Reading a nanobody interface on a BrnT family toxin

This site on a BrnT family toxin from Alphaproteobacteria poses a mixed chemical problem. Aromatic and aliphatic side chains lie beside acidic ones, on a surface built from helix, strands and a loop. The binder, a 116-residue nanobody, must negotiate all of them with its three binding loops, CDR1 to CDR3. Nothing here has been tested at the bench: the structures and the effects on binding are all computed predictions.

Target sequence: MSDFDPAKDAINCAKHGISLARWVDIDMQVTLKDKRRDYGEDRYRAYGYIDGLPYCLVFADRNGKVRPISLRRAHMKEIRRHVT

Starting nanobody: QLQLVESGGGLVQAGGSMRLSCAASGTVLIASFGWHRQAPGKQRELVAKIGIWRPSYDDSVKGRFTISRDNTKNTVYLQMNSLKVEDTAVYYCAARAILNLGRTYWGQGTQVTVSS

The predicted pose of the binder on its target:
């Protein structure tokens, strides 16, 4: 079973036009700690490619397991800024 | 630190099957696992790789080898079918952690010997 419920997937689809379930397809290039807010847990952003297109995955680390939170299309410059 | 422990190697007859396992220590998030092999007198070569779920294979093993991972056990497997003498090599597990993508961690290696 995935680490997220259908309600989170529905929100991600409505907000970003892609199923959160696609997180497993990301070819991660770089990961950053996500400190944009105090979430009460450590959150991370991974930038990478799905089908050759840039995406950003926000996730939490739960005892060595990825808990996906959101998945959105990224601009290519976001990836280039953090990769090489 | 990430430690990788391989198991499952040994002697097998040509045409046979064998399954290798590699367990990663701790609760580290793994971005990708790979299996590499090094035959005597040859350079180490990538055999199979798996990201979160998507596998890829060297052409020499496509259709015969299957890589898979079990994230609840932080373990990667290599199912090797229709083995050939030329598959004889030391097989090494490799992993890249999500939070340290610039570093590759390696296991100690396990010998696979395919006899005719």
């Amino acid at each position: 079973m995935s680490d997220f419920d259908p309600a989170k997937d529905a929100i991600n689809c409505a907000k970003h036009g892609i199923s959160l379930a696609r997180w497993v397809d990301i070819d991660m290039q770089v990961t950053l700690k996500d400190k944009r807010r105090d979430y009460g847990e450590d959150r991370y952003r991974a930038y990478g490619y799905i089908d050759g297109l840039p995406y950003c995955l926000v996730f939490a680390d739960r005892n060595g397991k990825v808990r996906p939170i959101s998945l959105r299309r990224a601009h290519m410059k976001e990836i280039r800024r953090h990769v090489t | 630190q990430l430690q990788l422990v391989e198991s499952g190697g040994g002697l097998v007859q040509a045409g046979g099957s064998m399954r290798l396992s590699c367990a990663a220590s701790g609760t580290v998030l793994i971005a990708s696992f790979g299996w590499h092999r090094q035959a005597p007198g040859k350079q180490r070569e990538l055999v199979a790789k798996i990201g979160i779920w998507r596998p890829s294979y060297d052409d020499s093993v496509k259709g015969r080898f299957t890589i898979s991972r079990d994230n609840t056990k932080n373990t990667v497997y290599l199912q090797m079918n229709s083995l050939k003498v030329e598959d004889t090599a030391v097989y090494y597990c490799a992993a890249r952690a999500i939070l340290n993508l610039g570093r590759t961690y390696w296991g100690q290696g396990t010998q696979v010997t395919v006899s005719s």

Residues are numbered sequentially along each chain, not by an antibody scheme. At the start, the nanobody's Leu29 in CDR1 rests against target Asp61, Gly64, Lys65 and Val66. Its CDR2 residues Ile52, Trp53 and Arg54 face the target's helical Trp23, Val24 and Asp25, while its CDR3 residues Ile98, Leu99 and Leu101 lie on the target's strands. Each candidate is made from the running best, and its mutations carry forward only if it takes that place.

1. Q: What's the likely effect of T27N+L29H+I52D? A: A loss in binding is predicted. Binder Thr27 only grazes target Gly64, but Leu29 covers the region around that glycine, and Ile52 sits against target Trp23 and Val24. The candidate has no reliable pose. Placing a charged aspartate on a nonpolar patch is a plausible cost, though the three effects cannot be separated.

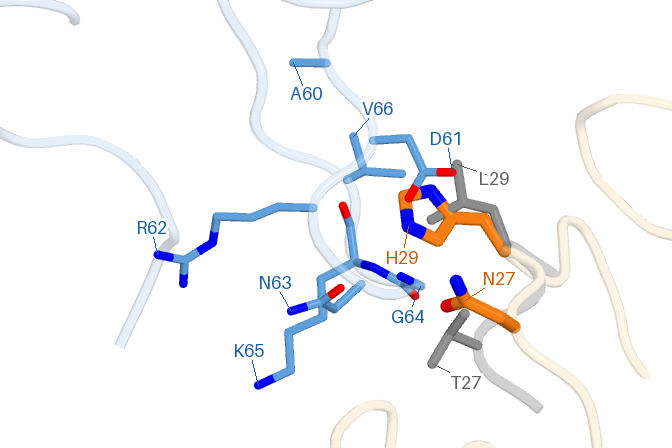
L29H and T27N, overlaid on the earlier pose near target Asp61, Asn63, Gly64 and Val66, with old side chains gray, new ones orange and target residues blue. Throughout, dashed lines are the polar contacts of just the one model drawn; the text counts only contacts that most of the models share.

2. Q: How should V28Y+I98V+L99P affect complex formation? A: Complex formation is predicted to be disfavoured. Binder Val28 has no steady contact, whereas Ile98 touches target Met28, Thr31 and Phe59, and Leu99 touches target Thr31 and Tyr44. The new contacts are uncertain, but valine shortens one side chain and proline constrains the backbone beside it, which may spoil the fit of CDR3.

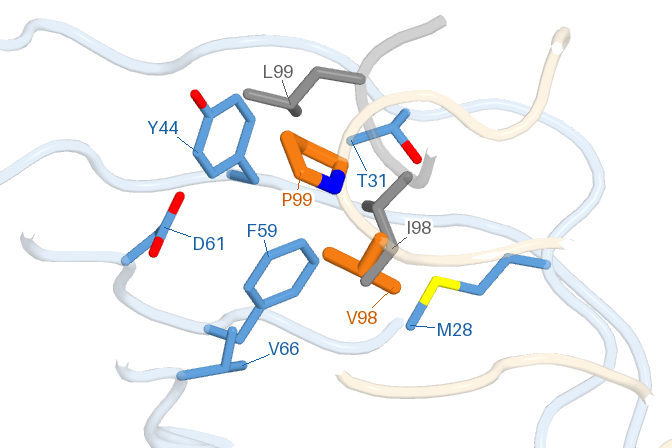
I98V and L99P beside target Met28, Thr31, Tyr44 and Phe59.

3. Q: Is W53M+R54F+I98Y an improvement over the running best? A: No, it is a predicted step backward. Binder Trp53 hydrogen-bonds to target Asp25, and Arg54 forms a salt bridge with the same acid. Methionine and phenylalanine side chains offer neither interaction, while tyrosine brings bulk and a hydroxyl to position 98. With no dependable pose, each remains only a possible cause.

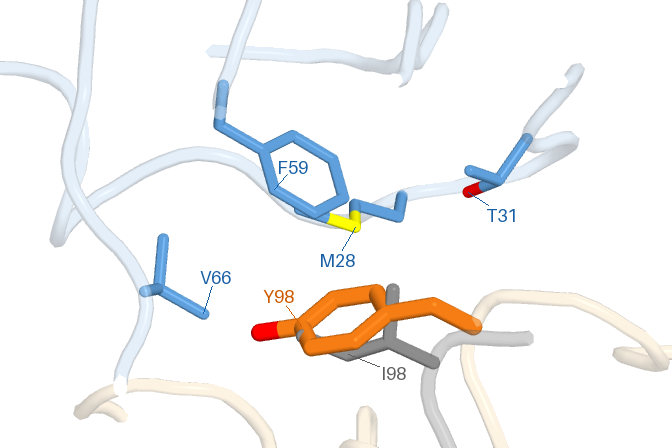
I98Y among target Met28, Thr31, Phe59 and Val66.

4. Q: Is I52A going to bind the target worse? A: Yes, it is expected to bind worse. This single mutation isolates the CDR2 side chain that meets target Trp23 and Val24. The candidate cannot be placed with confidence, but alanine's lone methyl group is probably too small to cover that hydrophobic pair.

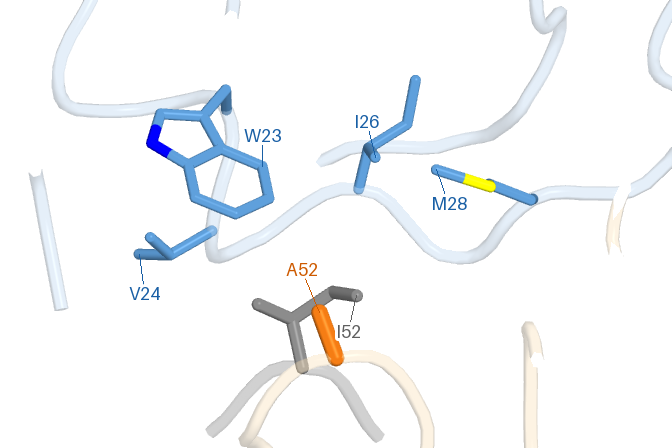
I52A next to target Trp23, Val24, Ile26 and Met28.

5. Q: If the budget covers only candidates that improve binding, does W53R+R54K+I98F qualify? A: It doesn't; predicted binding is flat. Arginine and lysine could both pair with target Asp25, the partner of the residues they replace, while phenylalanine enlarges the side chain facing target Met28 and Phe59. Gains and losses might cancel, but no trustworthy pose shows whether they do.

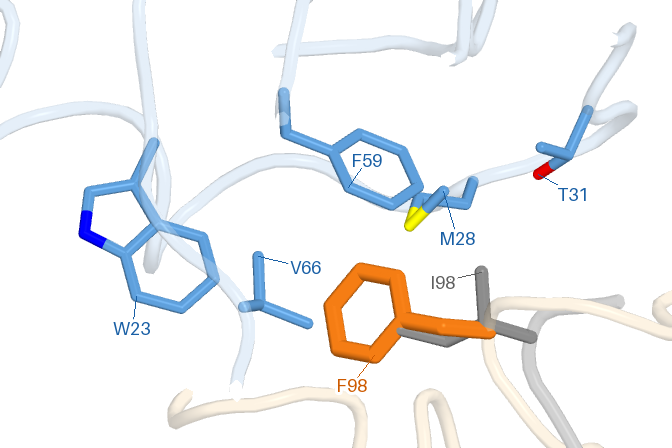
I98F with target Trp23, Met28, Thr31, Phe59 and Val66.

6. Q: What is L99Q likely to do? A: It is predicted to weaken binding. Binder Leu99 lies against target Thr31 and the ring of Tyr44. Glutamine has comparable reach but ends in an amide, which is costly to bury without hydrogen-bond partners. Its placement is unresolved, so a preference for nonpolar character here is an inference.

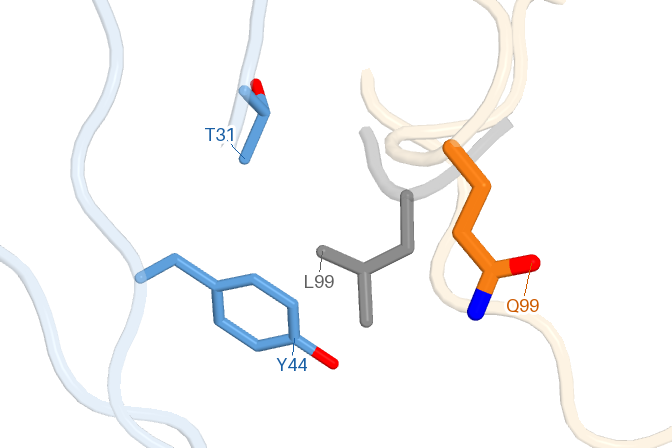
L99Q beside target Thr31 and Tyr44.

7. Q: What does L29Q+W53H+R54N do to complex formation? A: It is predicted to leave complex formation about the same. Binder Gln29 keeps only target Gly64 from leucine's broader footprint. His53 still touches target Val24 but lacks tryptophan's hydrogen bond, and Asn54 replaces the salt bridge to target Asp25 with a hydrogen bond. These sparser contacts do not explain why the candidate holds level.

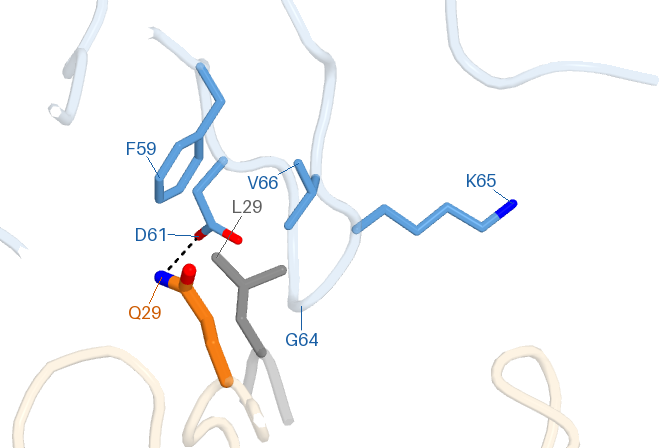
L29Q near target Phe59, Asp61, Gly64, Lys65 and Val66.

8. Q: Does I52L+W53R+L101P improve on the running best? A: No, it is modelled as on par. Binder Leu52 retains target Trp23 and Val24, while Arg53 forms a salt bridge with target Asp25 but gives up the Val24 contact. Pro101 follows target Met28, Gln29 and Val30 as leucine does, and also reaches Thr31, which binder Leu99 releases. The exchanges may roughly balance.

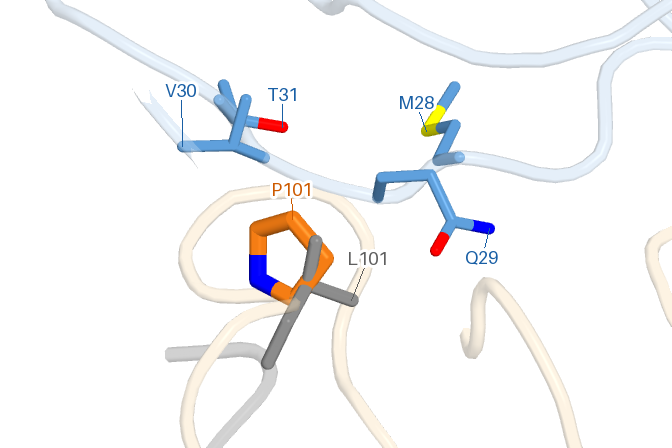
L101P along target Met28, Gln29, Val30 and Thr31.

9. Q: Will R54K+I98L+L99M bind the target worse? A: Yes, worse binding is predicted. Every mutation is conservative: the charge facing target Asp25 stays positive, and the CDR3 pair over target Thr31 stays hydrophobic. No convincing pose emerges, but the result suggests that side-chain shape matters as well as chemical class.

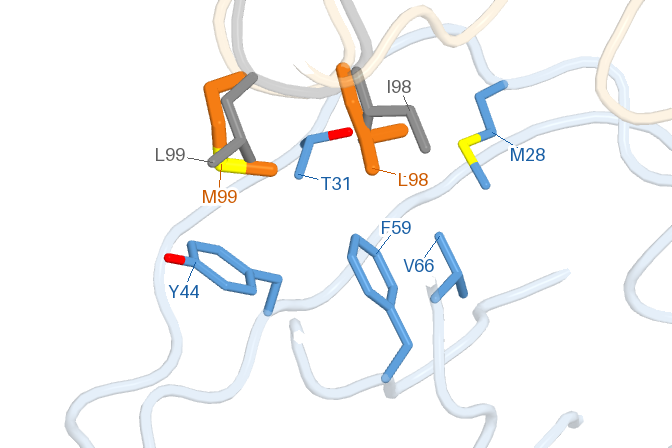
I98L and L99M with target Met28, Thr31, Tyr44 and Phe59.

10. Q: With funds only for improved binders, does T27Q+W53Y+I98N make the cut? A: It doesn't; computed binding goes down. Asparagine puts a polar amide where binder Ile98 meets target Met28 and Phe59, a likely mismatch. Tyrosine also changes the ring against target Val24, however, and without a settled pose no single mutation can take the blame.

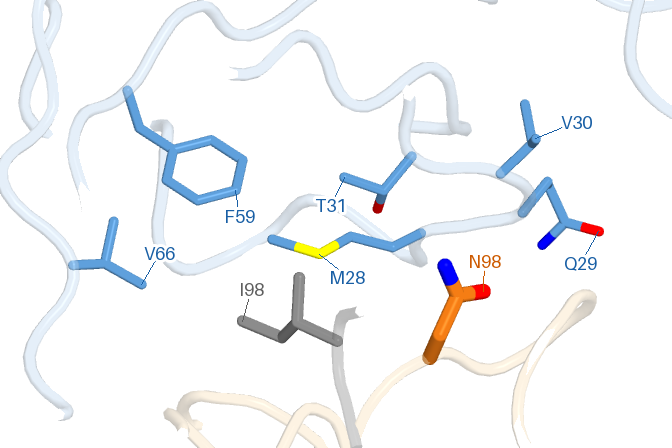
I98N, overlaid on the earlier pose, near target Met28, Thr31, Phe59 and Val66.

11. Q: What's the likely effect of V28W+L29N+R54Y? A: The prediction is a loss in binding. Tryptophan adds bulk at a position with no steady contact, asparagine replaces the leucine touching target Val66, and tyrosine cannot form a salt bridge with target Asp25. The new arrangement is uncertain, and since candidate 7 tolerates a polar residue 29 and a neutral residue 54, those features alone are not a sufficient explanation.

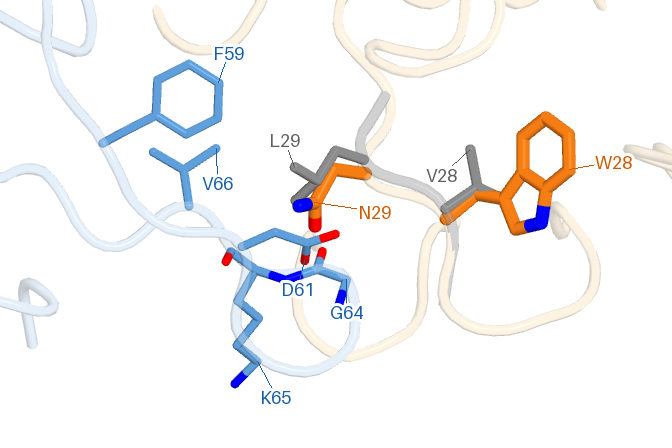
L29N and V28W, overlaid on the earlier pose, near target Asp61, Gly64, Lys65 and Val66.

12. Q: How should L101T affect complex formation? A: The complex is predicted to form less readily. Binder Leu101 lies along the target strand carrying Met28, Gln29 and Val30. Threonine is shorter and more polar, so it probably covers this stretch less well, although its own contacts cannot be assigned.

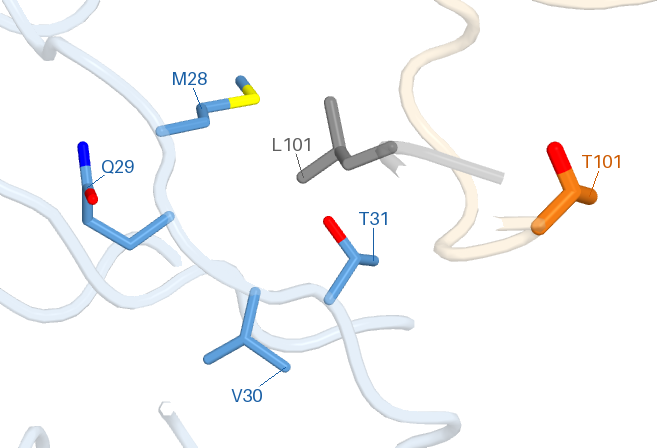
L101T, overlaid on the earlier pose, along target Met28, Gln29, Val30 and Thr31.

13. Q: Is I52L+R54K+I98L an improvement over the running best? A: No, predicted binding is on par, although the pose shifts. Binder Leu52 moves to target Met28 and Phe59, and Lys54 keeps the salt bridge to target Asp25. Leu98 adds target Tyr44 but loses the backbone hydrogen bond to Thr31. Elsewhere, binder Trp53 gains target Trp23, and binder Asn71 engages target Gly64 as Leu29 leaves it. The interface seems rearranged without net benefit.

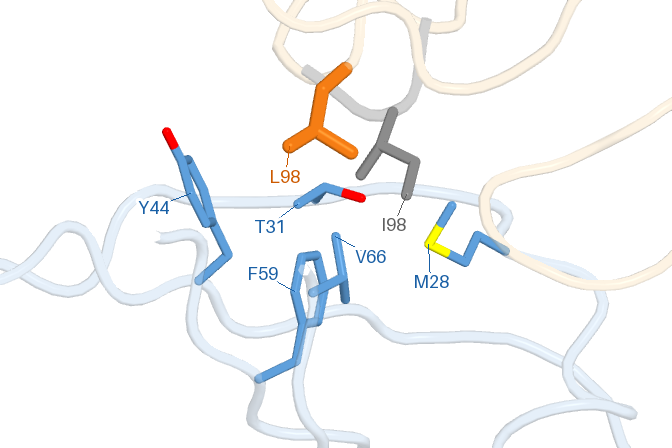
I98L among target Met28, Thr31, Tyr44, Phe59 and Val66.

14. Q: Is T27E+L29F+R54L going to bind the target worse? A: No, it is predicted to bind far better, and it becomes the running best. Binder Glu27 lies against target Asn63, and its backbone hydrogen-bonds to that of Gly64. Phe29 keeps target Gly64 and Val66 and trades Asp61 and Lys65 for Trp23, a natural partner for an aromatic ring. Leu54 has no steady contact, so the salt bridge goes, but so does a like charge close to target Arg22. In CDR3, Ile98 gains target Val66, and Leu99 exchanges target Thr31 for Phe59 and Asp61. Better nonpolar packing and less repulsion may both help, and the credit belongs to the set.

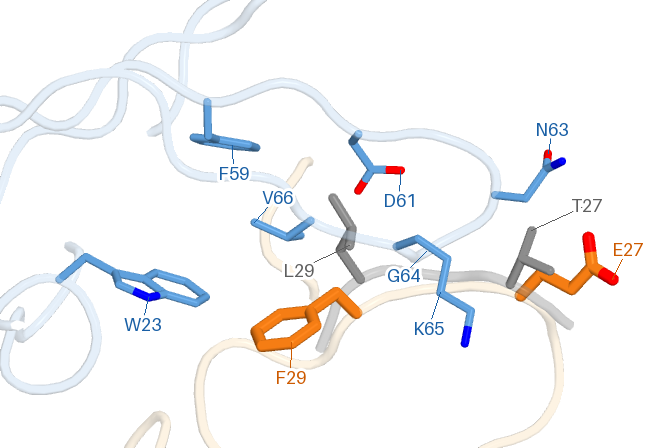
L29F and T27E with target Trp23, Asn63, Gly64 and Val66.

15. Q: If only gains in binding are worth paying for, does V28S qualify? A: It doesn't; modelled binding is flat, and Val28 stays. In this background, valine and serine alike merely brush target Gly64, which probably explains why the change in polarity matters so little.

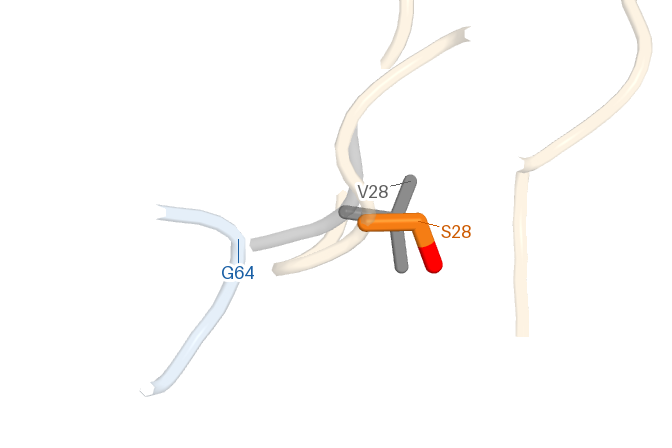
V28S beside target Gly64.

16. Q: What is V28T+I98F+L101I likely to do? A: A large loss in binding is predicted, and the candidate has no secure pose. Binder Ile98 now nestles among target Met28, Phe59 and Val66, where a ring may be crowded, and isoleucine alters the branching at position 101. I98F also appears in the neutral candidate 5, so any cost it carries may depend on the surrounding mutations.

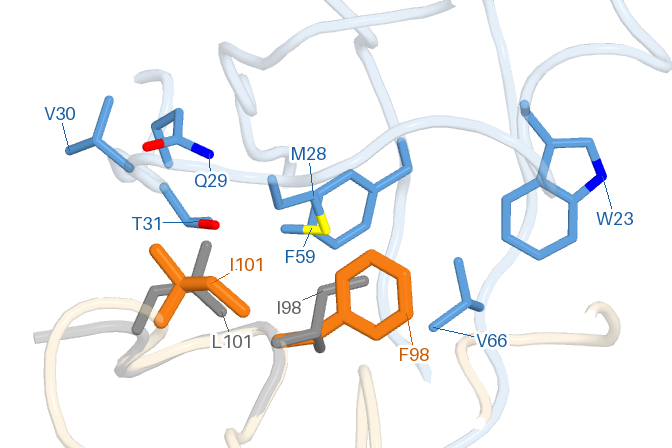
I98F and L101I near target Met28, Gln29, Val30, Phe59 and Val66.

17. Q: What does W53R do to complex formation? A: Complex formation is predicted to be much more favourable, making this the running best. Binder Trp53 touches target Val24 and hydrogen-bonds to Asp25. Arg53 keeps the Val24 contact, adds a hydrogen bond between their backbones, and forms a salt bridge with Asp25. It plausibly supplies the charged partner that this acid has lacked since R54L. The same mutation accompanies no gain in candidates 5 and 8, where position 54 is still positive and other mutations come with it.

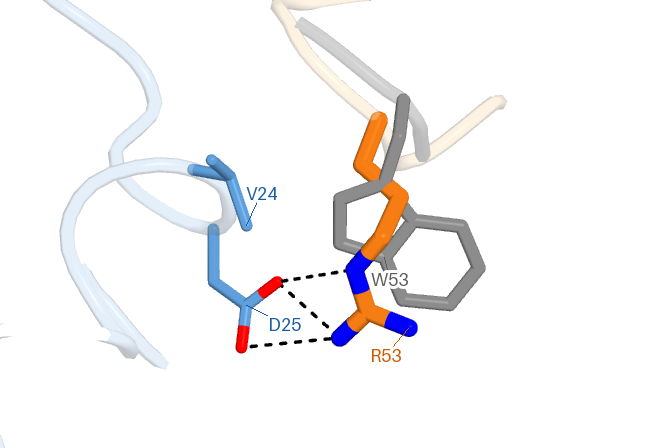
W53R beside target Val24 and Asp25.

The best design overall is candidate 17, which carries T27E+L29F+W53R+R54L relative to the start. It is predicted to bind far better than the starting nanobody, with moderate confidence in the modelled interface.

Final nanobody: QLQLVESGGGLVQAGGSMRLSCAASGEVFIASFGWHRQAPGKQRELVAKIGIRLPSYDDSVKGRFTISRDNTKNTVYLQMNSLKVEDTAVYYCAARAILNLGRTYWGQGTQVTVSS

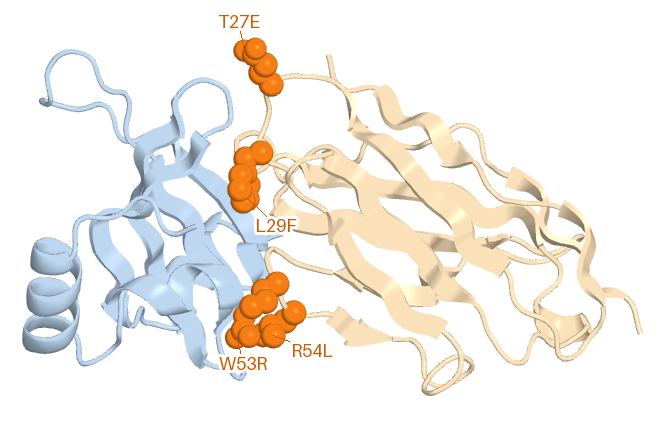
The whole final complex, with the target pale blue, the binder pale orange and the side chains that differ from the start as orange spheres.

For this target, the predictions favour a well-fitted hydrophobic contact surface. Binder Ile52 covers target Trp23 and Val24, and Ile98 meets target Met28, Phe59 and Val66 while making a backbone hydrogen bond to Thr31. Binder Leu99 lies on target Tyr44, Phe59 and Asp61, and Leu101 follows the target strand from Met28 to Val30. Single mutations argue against shrinking position 52 to alanine or making 99 or 101 polar. No candidate that replaces Ile98 comes out ahead, though each has other mutations too.

Around that surface, the predictions favour arginine at 53 to pair with target Asp25, alongside a neutral leucine at 54, which touches that acid in the final model and avoids a positive charge near target Arg22. In CDR1 they favour an aromatic Phe29 reaching target Trp23, with Glu27 against target Asn63, while position 28 accepts valine or serine. The choices at 27, 29 and 54 are supported only as a group. Even conservative swaps in CDR3 call for caution, since hydrophobic character alone does not appear to guarantee the fit.